Target, an Rv3235 family protein from Arthrobacter (the sequence may be one domain of it): MSQLKGQVHRLVQAIMEALNGSRPLQQLSRWMEPELFASLQLRRALVQESQEHFGRSRPSPYADAHVQSVHAQCPTSQIVEATAVVRCRKRTRAVAIRMEARRTSWIVTALEIG
Starting binder, a 63-residue minibinder: DDPLTENQKEGFKKLLRKQAKILKEEGSSEAKLHIKTILLVARDFGGKEAAEELFKTVEKVLA

Modelled complex:
């Protein structure tokens, strides 16, 4: 359990960093379902466009993201459901993540950023 | 939450009109995903009420 919570912690941190532009999003592609990855690519592109073209000088809503804690459960041996508390510059967000076991790894199948 | 700037509002409206027109004419799941994602980003910048107001733009095109 504690090793898996550590993996969730690092993964959510990396996701938030990718969304705020401080990490290459491509590093995450192998850890998530393709459609979910595509939705993150779009989300990051829209945040960047809003910062650059619509609202110059607006910080990313995900700026300075830092995972504070992770609460994880395994409803089955093949599923992890977790909520991370993430401090961002302006507010704290809850990030819900679902991971499913694959042959030798865990793959993110659902993600919700509150 | 800080309110959306006027430039942000107009930019999001333009994007939503484009995708809503595609959805109306073609019915694509890609257009649905784009609309959802635009609204989520708008919410994350300007709050839930800002996203709800922007959704009216989608409703007008689909009407």

Structures and binding effects alike were computed with a model, not measured, and whether any of these designs binds is unknown.

The site on the target was mostly helical. Glu35, Leu36, Ala38, Ser39, Leu42, Arg43, Leu46, Val47, Ser50, His53 and Phe54 lay on helices, Arg91 and Arg93 on strands, and Arg58, Pro61 and Tyr62 in loops. It therefore offered greasy patches bordered by several positive charges. The starting binder met it with an N-terminal loop and two helices. In the loop, Asp2 formed a salt bridge with the target's Lys90, and the backbone of Pro3 hydrogen-bonded to Arg58. On helix 1, Asn7, Gln8, Phe12 and Leu15 gathered around Phe54. On helix 2, His34, Thr37, Ile38, Val41, Asp44 and Phe45 ran along the target from Leu42 to Tyr62.

The first round combined three mutations: glutamate in place of Asn7, asparagine in place of Gln8 and aspartate in place of Thr37. Asn7 had rested on the target's Phe54, Gln8 had hydrogen-bonded to Ser50 and Arg58, and Thr37 had sat against Leu42, Arg43 and Leu46. The predicted effect was strongly negative, and the starting design remained the current lead. The model could no longer place the binder with confidence, so no new contacts can be described. A charge at position 37, facing two leucines, may have contributed, but the three mutations cannot be separated.

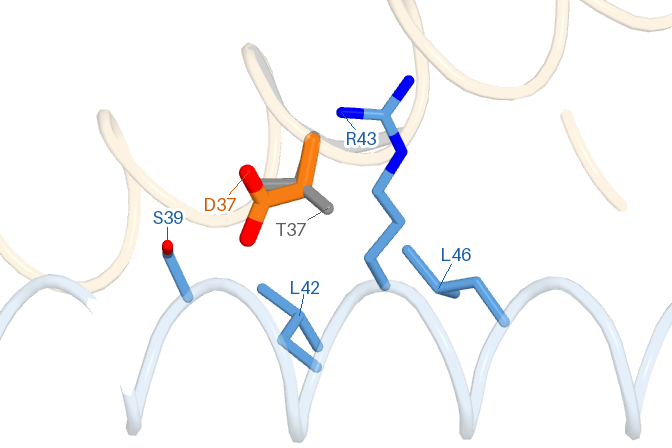
Aspartate in place of Thr37, laid onto the earlier design's pose, near the target's Ser39, Leu42, Arg43 and Leu46, with the old side chain in gray, the new one in orange and the target's residues in blue. These views use one predicted model apiece and draw its polar contacts as dashes; the text counts only contacts that most of the models share.

In the second round, glutamine replaced His34, phenylalanine replaced Ile38 and isoleucine replaced Asp44. His34 had touched the target's Leu42 and Ile38 its Leu46. Asp44 had done more, with salt bridges to Arg43 and Arg93, a hydrogen bond to Tyr62 and contact with Pro61. The modelled interaction became far weaker, and the lead did not change. Again the predicted placement was unreliable. Isoleucine cannot pair with arginines, so losing the acid at position 44 probably hurt, though the other two mutations may share the blame.

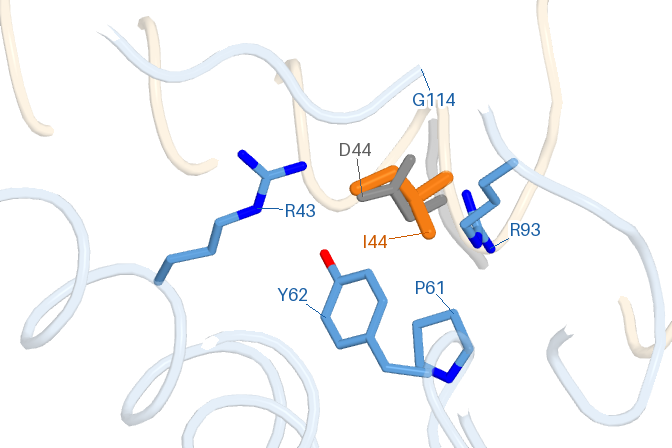
Isoleucine in place of Asp44, laid onto the earlier design's pose, near the target's Arg43, Pro61, Tyr62, Arg93 and Gly114.

The third round placed histidine at Asn7, aspartate at Phe12 and phenylalanine at Leu40. Both Asn7 and Phe12 had packed against the target's Phe54, while Leu40 made only slight contact with Arg43. This set was expected to hurt badly, and the starting design was kept. No trustworthy arrangement emerged from which to read contacts. Aspartate at position 12 would have set a charge against an aromatic ring in place of a greasy side chain, one plausible cause among three mutations.

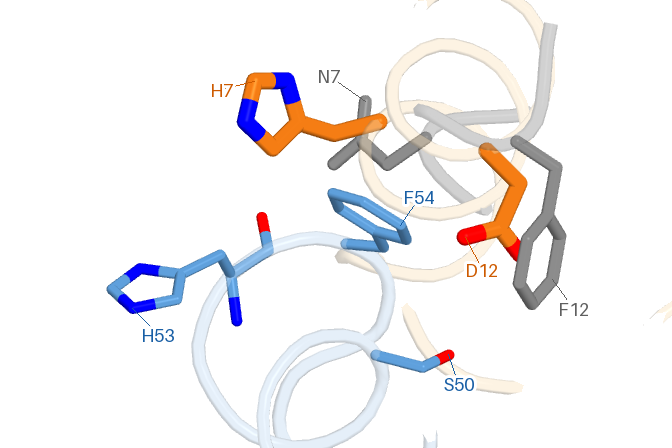
Histidine in place of Asn7 and aspartate in place of Phe12, laid onto the earlier design's pose, near the target's Ser50, His53 and Phe54.

Round four brought glutamate in place of Asn7, tyrosine in place of Phe12 and leucine in place of Phe45. Asn7 and Phe12 had both touched the target's Phe54. Phe45 had spread over Val47, Ser50, Gln51, Arg58 and Pro61, with its backbone hydrogen-bonded to Arg58. The modelled interaction got stronger, and the triple mutant became the current lead. Glu7 had no lasting contact, Tyr12 moved to Leu46, and Leu45 kept Ser50 and Pro61. Elsewhere, Asp2 gained a salt bridge with Arg58 and Thr5 reached Phe54, while Gln8 lost Arg58 and Leu15 lost Phe54. Leucine may have suited position 45 by staying greasy with less bulk, but the gain belongs to the set.

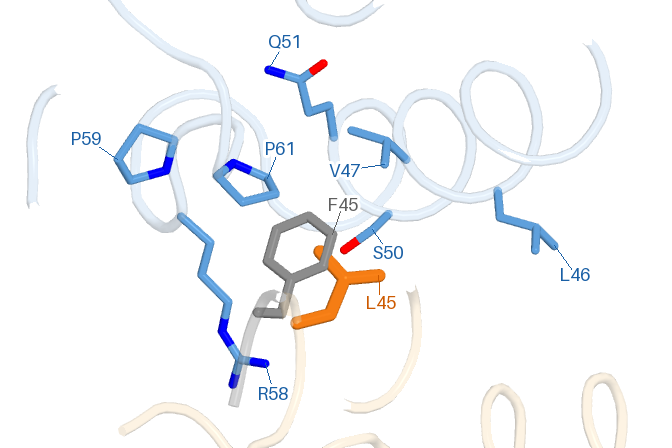
Leucine in place of Phe45, near the target's Leu46, Val47, Ser50, Gln51, Arg58, Pro59 and Pro61.

The fifth round made one mutation, glutamate in place of Leu45, which had been resting on the target's Ser50 and Pro61. The predicted effect was severely negative, so the lead stood. The model lost its confident placement here too. The likely reason is that a charged side chain replaced a greasy one against Pro61.

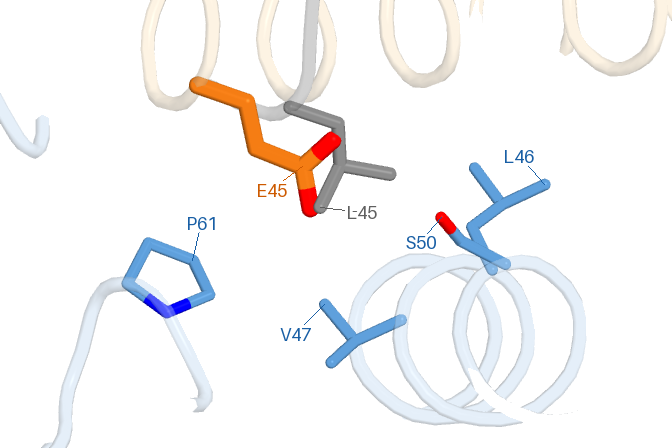
Glutamate in place of Leu45, near the target's Leu46, Val47, Ser50 and Pro61.

Round six put alanine in place of Leu40, a residue on helix 2 that only grazed the target's Arg43. This was predicted to help, and the alanine was carried forward. Ala40 grazed Arg43 just as leucine had, so the contacts do not explain the gain.

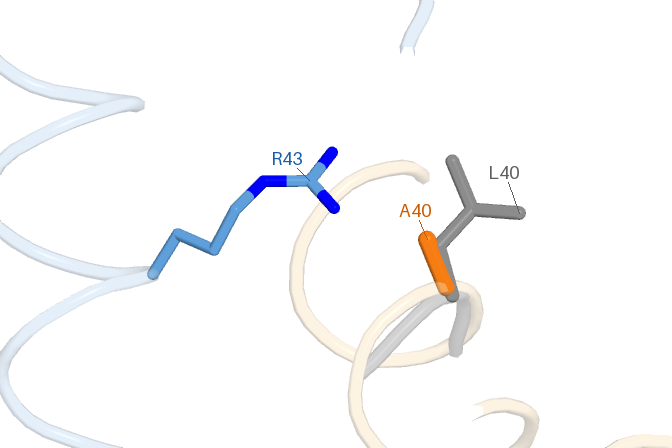
Alanine in place of Leu40, near the target's Arg43.

In round seven, glutamate replaced Gln8, lysine replaced Glu10 and lysine replaced Phe55. Gln8 had hydrogen-bonded to the target's Ser50 and lain against Phe54; the other two had no steady contact with the target. The predicted interaction was essentially unchanged, and the lead was retained without these mutations. Glu8 kept Phe54 and formed a salt bridge with Arg58, but Asp2 lost its own salt bridge to that arginine, while Leu45 came to rest on it. One charge pair seems to have been exchanged for another, which would fit the level result.

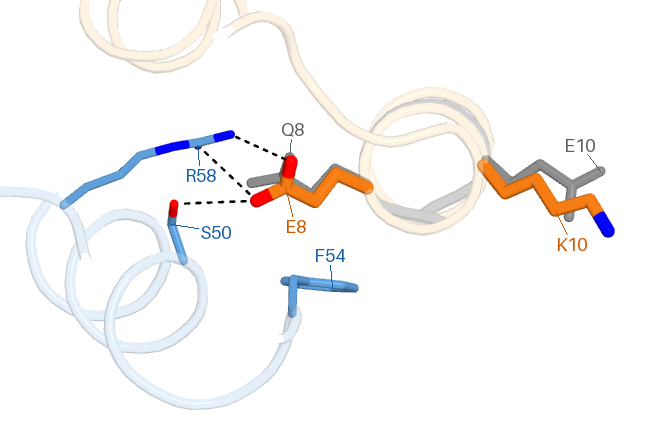
Glutamate in place of Gln8 and lysine in place of Glu10, near the target's Ser50, Phe54 and Arg58.

Round eight combined serine in place of Pro3, isoleucine in place of Leu33 and phenylalanine in place of His34. Pro3 had offered a backbone hydrogen bond to the target's Arg58, Leu33 had touched Leu36 and Ser39, and His34 had touched Leu42. The computed binding improved, and all three mutations entered the current lead. Ser3 kept the backbone bond and added another hydrogen bond to Arg58. Ile33 covered Glu35 and Leu36, and Phe34 covered Ala38, Ser39 and Leu42. The backbone of Asp1 also bonded to Arg58, while Asp2 lost its salt bridge there and Asp44 its hydrogen bond to Tyr62. The larger greasy surface of Phe34 may have helped, but no single mutation can claim the gain.

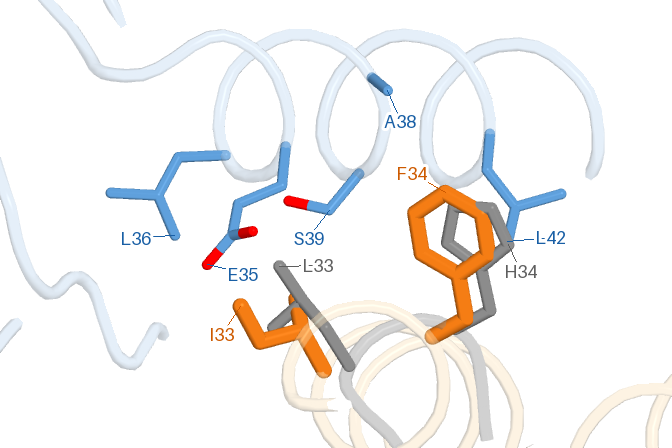
Phenylalanine in place of His34 and isoleucine in place of Leu33, near the target's Glu35, Leu36, Ala38, Ser39 and Leu42.

Round nine tested tryptophan in place of Asp1, whose backbone was hydrogen-bonded to the target's Arg58. The mutation was expected to hurt severely, and Asp1 stayed. The model offered no dependable placement. A bulky, uncharged aromatic in place of a small acid beside Arg58 may have been poorly accommodated.

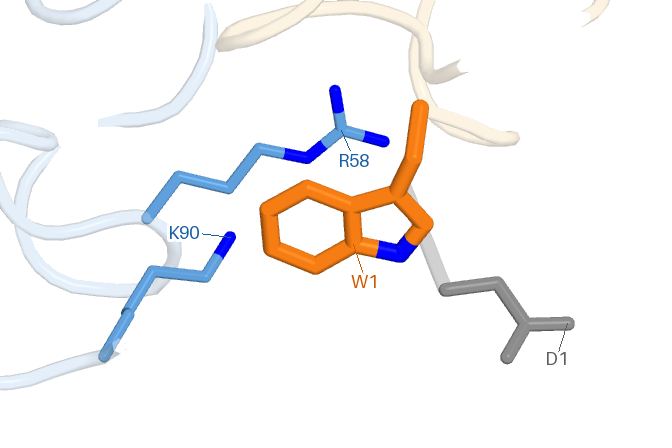
Tryptophan in place of Asp1, laid onto the earlier design's pose, near the target's Arg58 and Lys90.

Round ten brought methionine in place of Leu15, histidine in place of Ser29 and glutamine in place of Leu45. Leu15 had only brushed the target's Leu46, Ser29 had hydrogen-bonded to Glu35, and Leu45 had lain against Pro61. The modelled interaction weakened greatly, leaving the lead as it was. The binder's position was again uncertain. Polar glutamine probably suited Pro61 less well than leucine, though the other mutations may also have contributed.

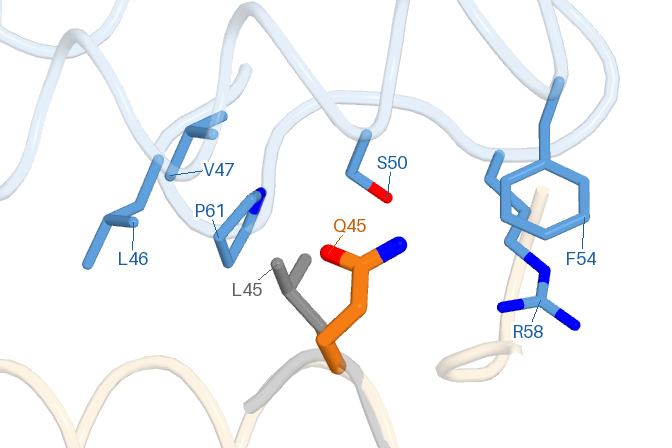
Glutamine in place of Leu45, laid onto the earlier design's pose, near the target's Leu46, Val47, Ser50, Phe54, Arg58 and Pro61.

Round eleven placed isoleucine at Glu7, which had at most brushed the target's His53. The predicted effect was negligible, and Glu7 was kept. Ile7 held no lasting contact, which suggests that this position lay too far out to matter much.

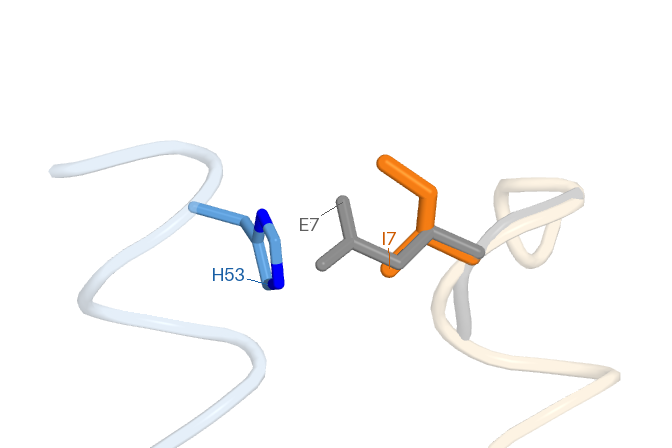
Isoleucine in place of Glu7, near the target's His53.

Round twelve returned to the first residue, with glutamate in place of Asp1 and its backbone bond to the target's Arg58. Predicted binding stayed about level, so the lead kept its aspartate. The backbone bond survived, and the negative charge was conserved, which probably explains the small effect.

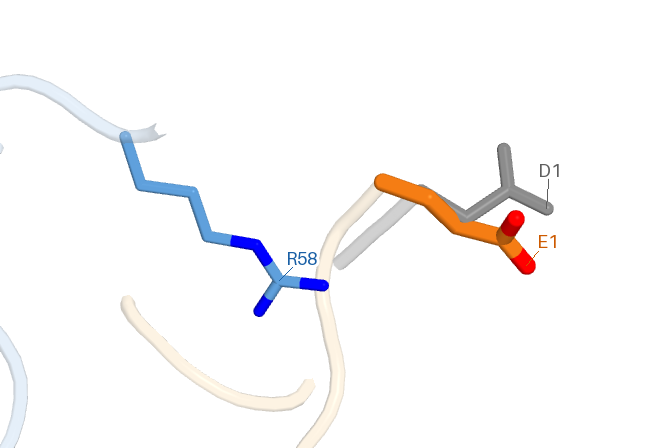
Glutamate in place of Asp1, near the target's Arg58.

Round thirteen joined glutamate in place of Ser3, leucine in place of Glu7 and tyrosine in place of Glu30. Ser3 had held its two kinds of hydrogen bond to the target's Arg58, Glu7 had brushed His53, and Glu30 had lain against Glu35. The set was predicted to be much worse, and none of it was adopted. Glu3 hardly reached Arg58, Leu7 touched nothing steadily, and Tyr30 contacted Glu35 and Ala38. Meanwhile Ile33 lost Leu36 and Phe34 lost Ser39. The lost hydrogen bonds at position 3 may account for part of the drop.

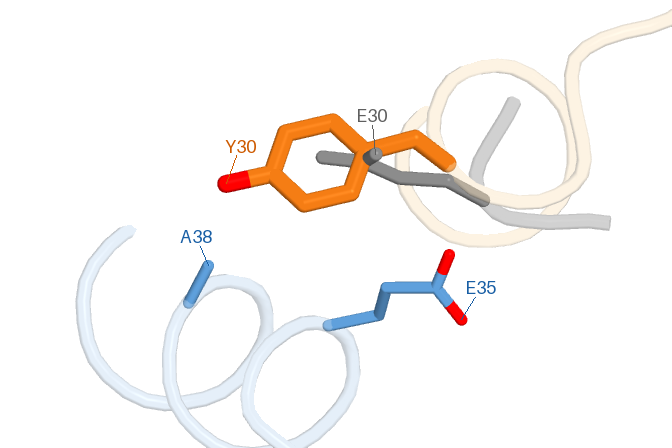
Tyrosine in place of Glu30, near the target's Glu35 and Ala38.

Round fourteen made a small change, valine in place of Ile38, which had packed against the target's Leu42. Even so, the modelled interaction became far weaker, and isoleucine remained. Val38 only skimmed Leu42 and Leu46. Ser3 lost its additional hydrogen bond to Arg58, Ile33 lost Leu36 and Phe34 lost Ala38, although Asp44 gained a salt bridge with Arg43 and a hydrogen bond to Tyr62. Valine is shorter than isoleucine, and probably filled the space beside Leu42 less well.

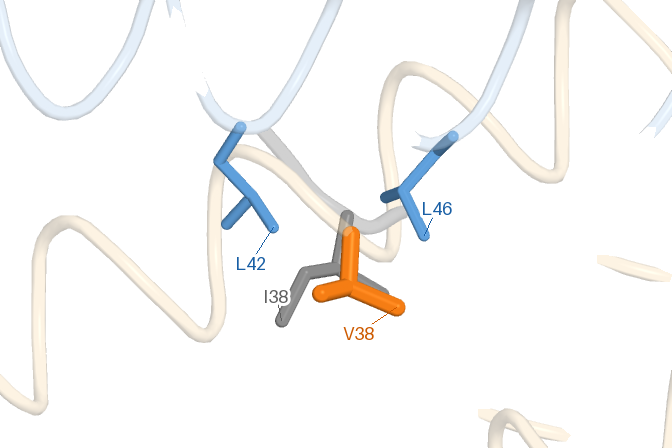
Valine in place of Ile38, near the target's Leu42 and Leu46.

Round fifteen set alanine in place of Leu15, glutamate in place of Ile33 and methionine in place of Ile38. Leu15 had brushed the target's Leu46, Ile33 had covered Glu35 and Leu36, and Ile38 had met Leu42. The predicted effect was heavily negative, and the lead was unchanged. No reliable contacts could be read. Glutamate at position 33 would have brought a second negative charge near Glu35, a likely but unproven part of the problem.

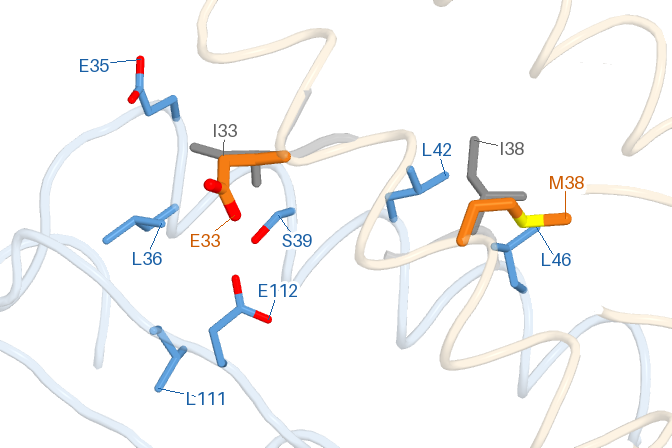
Glutamate in place of Ile33 and methionine in place of Ile38, laid onto the earlier design's pose, near the target's Glu35, Leu36, Ser39, Leu42, Leu46, Leu111 and Glu112.

Round sixteen tried phenylalanine in place of Val41, which had packed against the target's Arg43 and Leu46. It was expected to hurt badly, and valine was retained. The model no longer held the binder in a clear position. Phenylalanine is greasy too, so its extra size is the likelier fault.

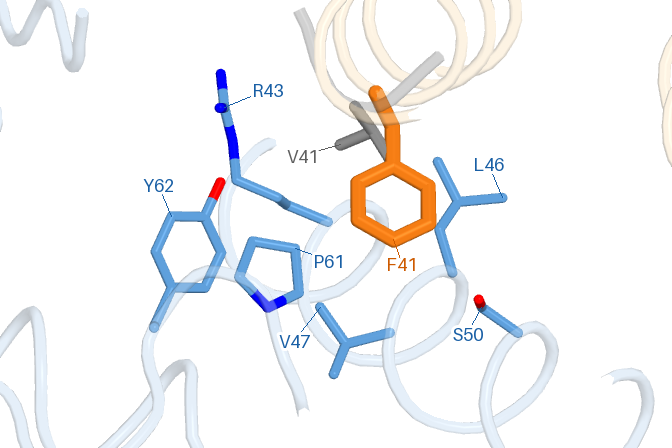
Phenylalanine in place of Val41, near the target's Arg43, Leu46, Val47, Ser50, Pro61 and Tyr62.

Round seventeen put asparagine at the same Val41, with the same contacts to the target's Arg43 and Leu46 at stake. Computed binding again fell sharply, and the mutation was dropped. The placement was once more too uncertain to interpret. Asparagine is closer to valine in size but polar, a probable mismatch with Leu46.

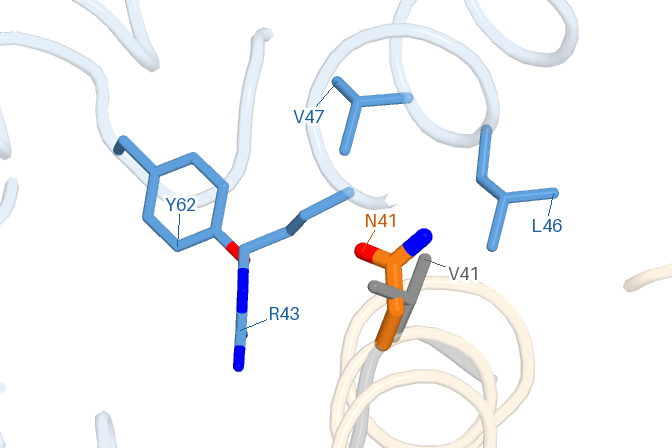
Asparagine in place of Val41, laid onto the earlier design's pose, near the target's Arg43, Leu46, Val47 and Tyr62.

The best design overall was therefore the lead established in round eight, predicted to bind far more strongly than the starting binder: DDSLTEEQKEGYKKLLRKQAKILKEEGSSEAKIFIKTILAVARDLGGKEAAEELFKTVEKVLA

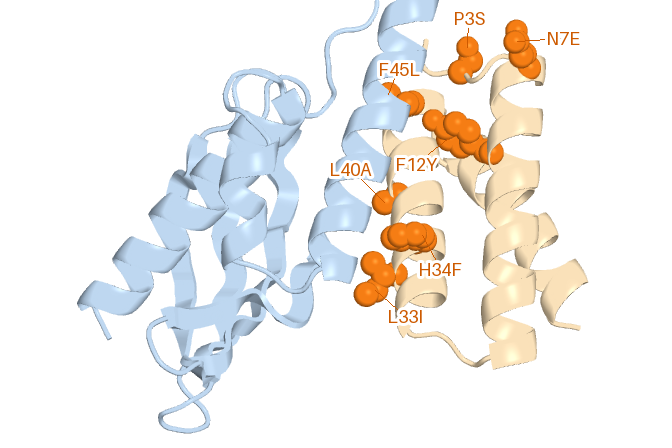
The whole final complex, with the target in pale blue, the binder in pale orange and the side chains that differ from the start as orange spheres.

For this target, the predictions favor a binder whose second helix carries most of the interface. Its core wants greasy side chains of closely matched size. Isoleucine at 38 faced Leu42, and even valine was costly there. Valine at 41 faced Arg43 and Leu46, where neither a larger aromatic nor a polar residue was tolerated. Leucine at 45 met Pro61, where glutamate alone was damaging and glutamine failed in company. Isoleucine at 33 and phenylalanine at 34 extended this surface over Glu35, Leu36, Ala38, Ser39 and Leu42, though they arrived together with Ser3. Alanine at 40 was favored over leucine for reasons the contacts do not show.

Around that core, charge and hydrogen bonding matter. Asp44 ended with salt bridges to the target's Arg91 and Arg93, and an acid looks well suited there, although its replacement was tested only alongside other mutations. Near Arg58, the predictions favor a small acid or glutamate at position 1, not tryptophan, and serine at position 3, with less certainty because its changes came in sets. Tyrosine at 12, against Leu46, also arrived in a favorable set. Position 7 appears permissive, since isoleucine did as well as glutamate. What to avoid most clearly is charge or polarity against the greasy stretch, and added bulk at position 41.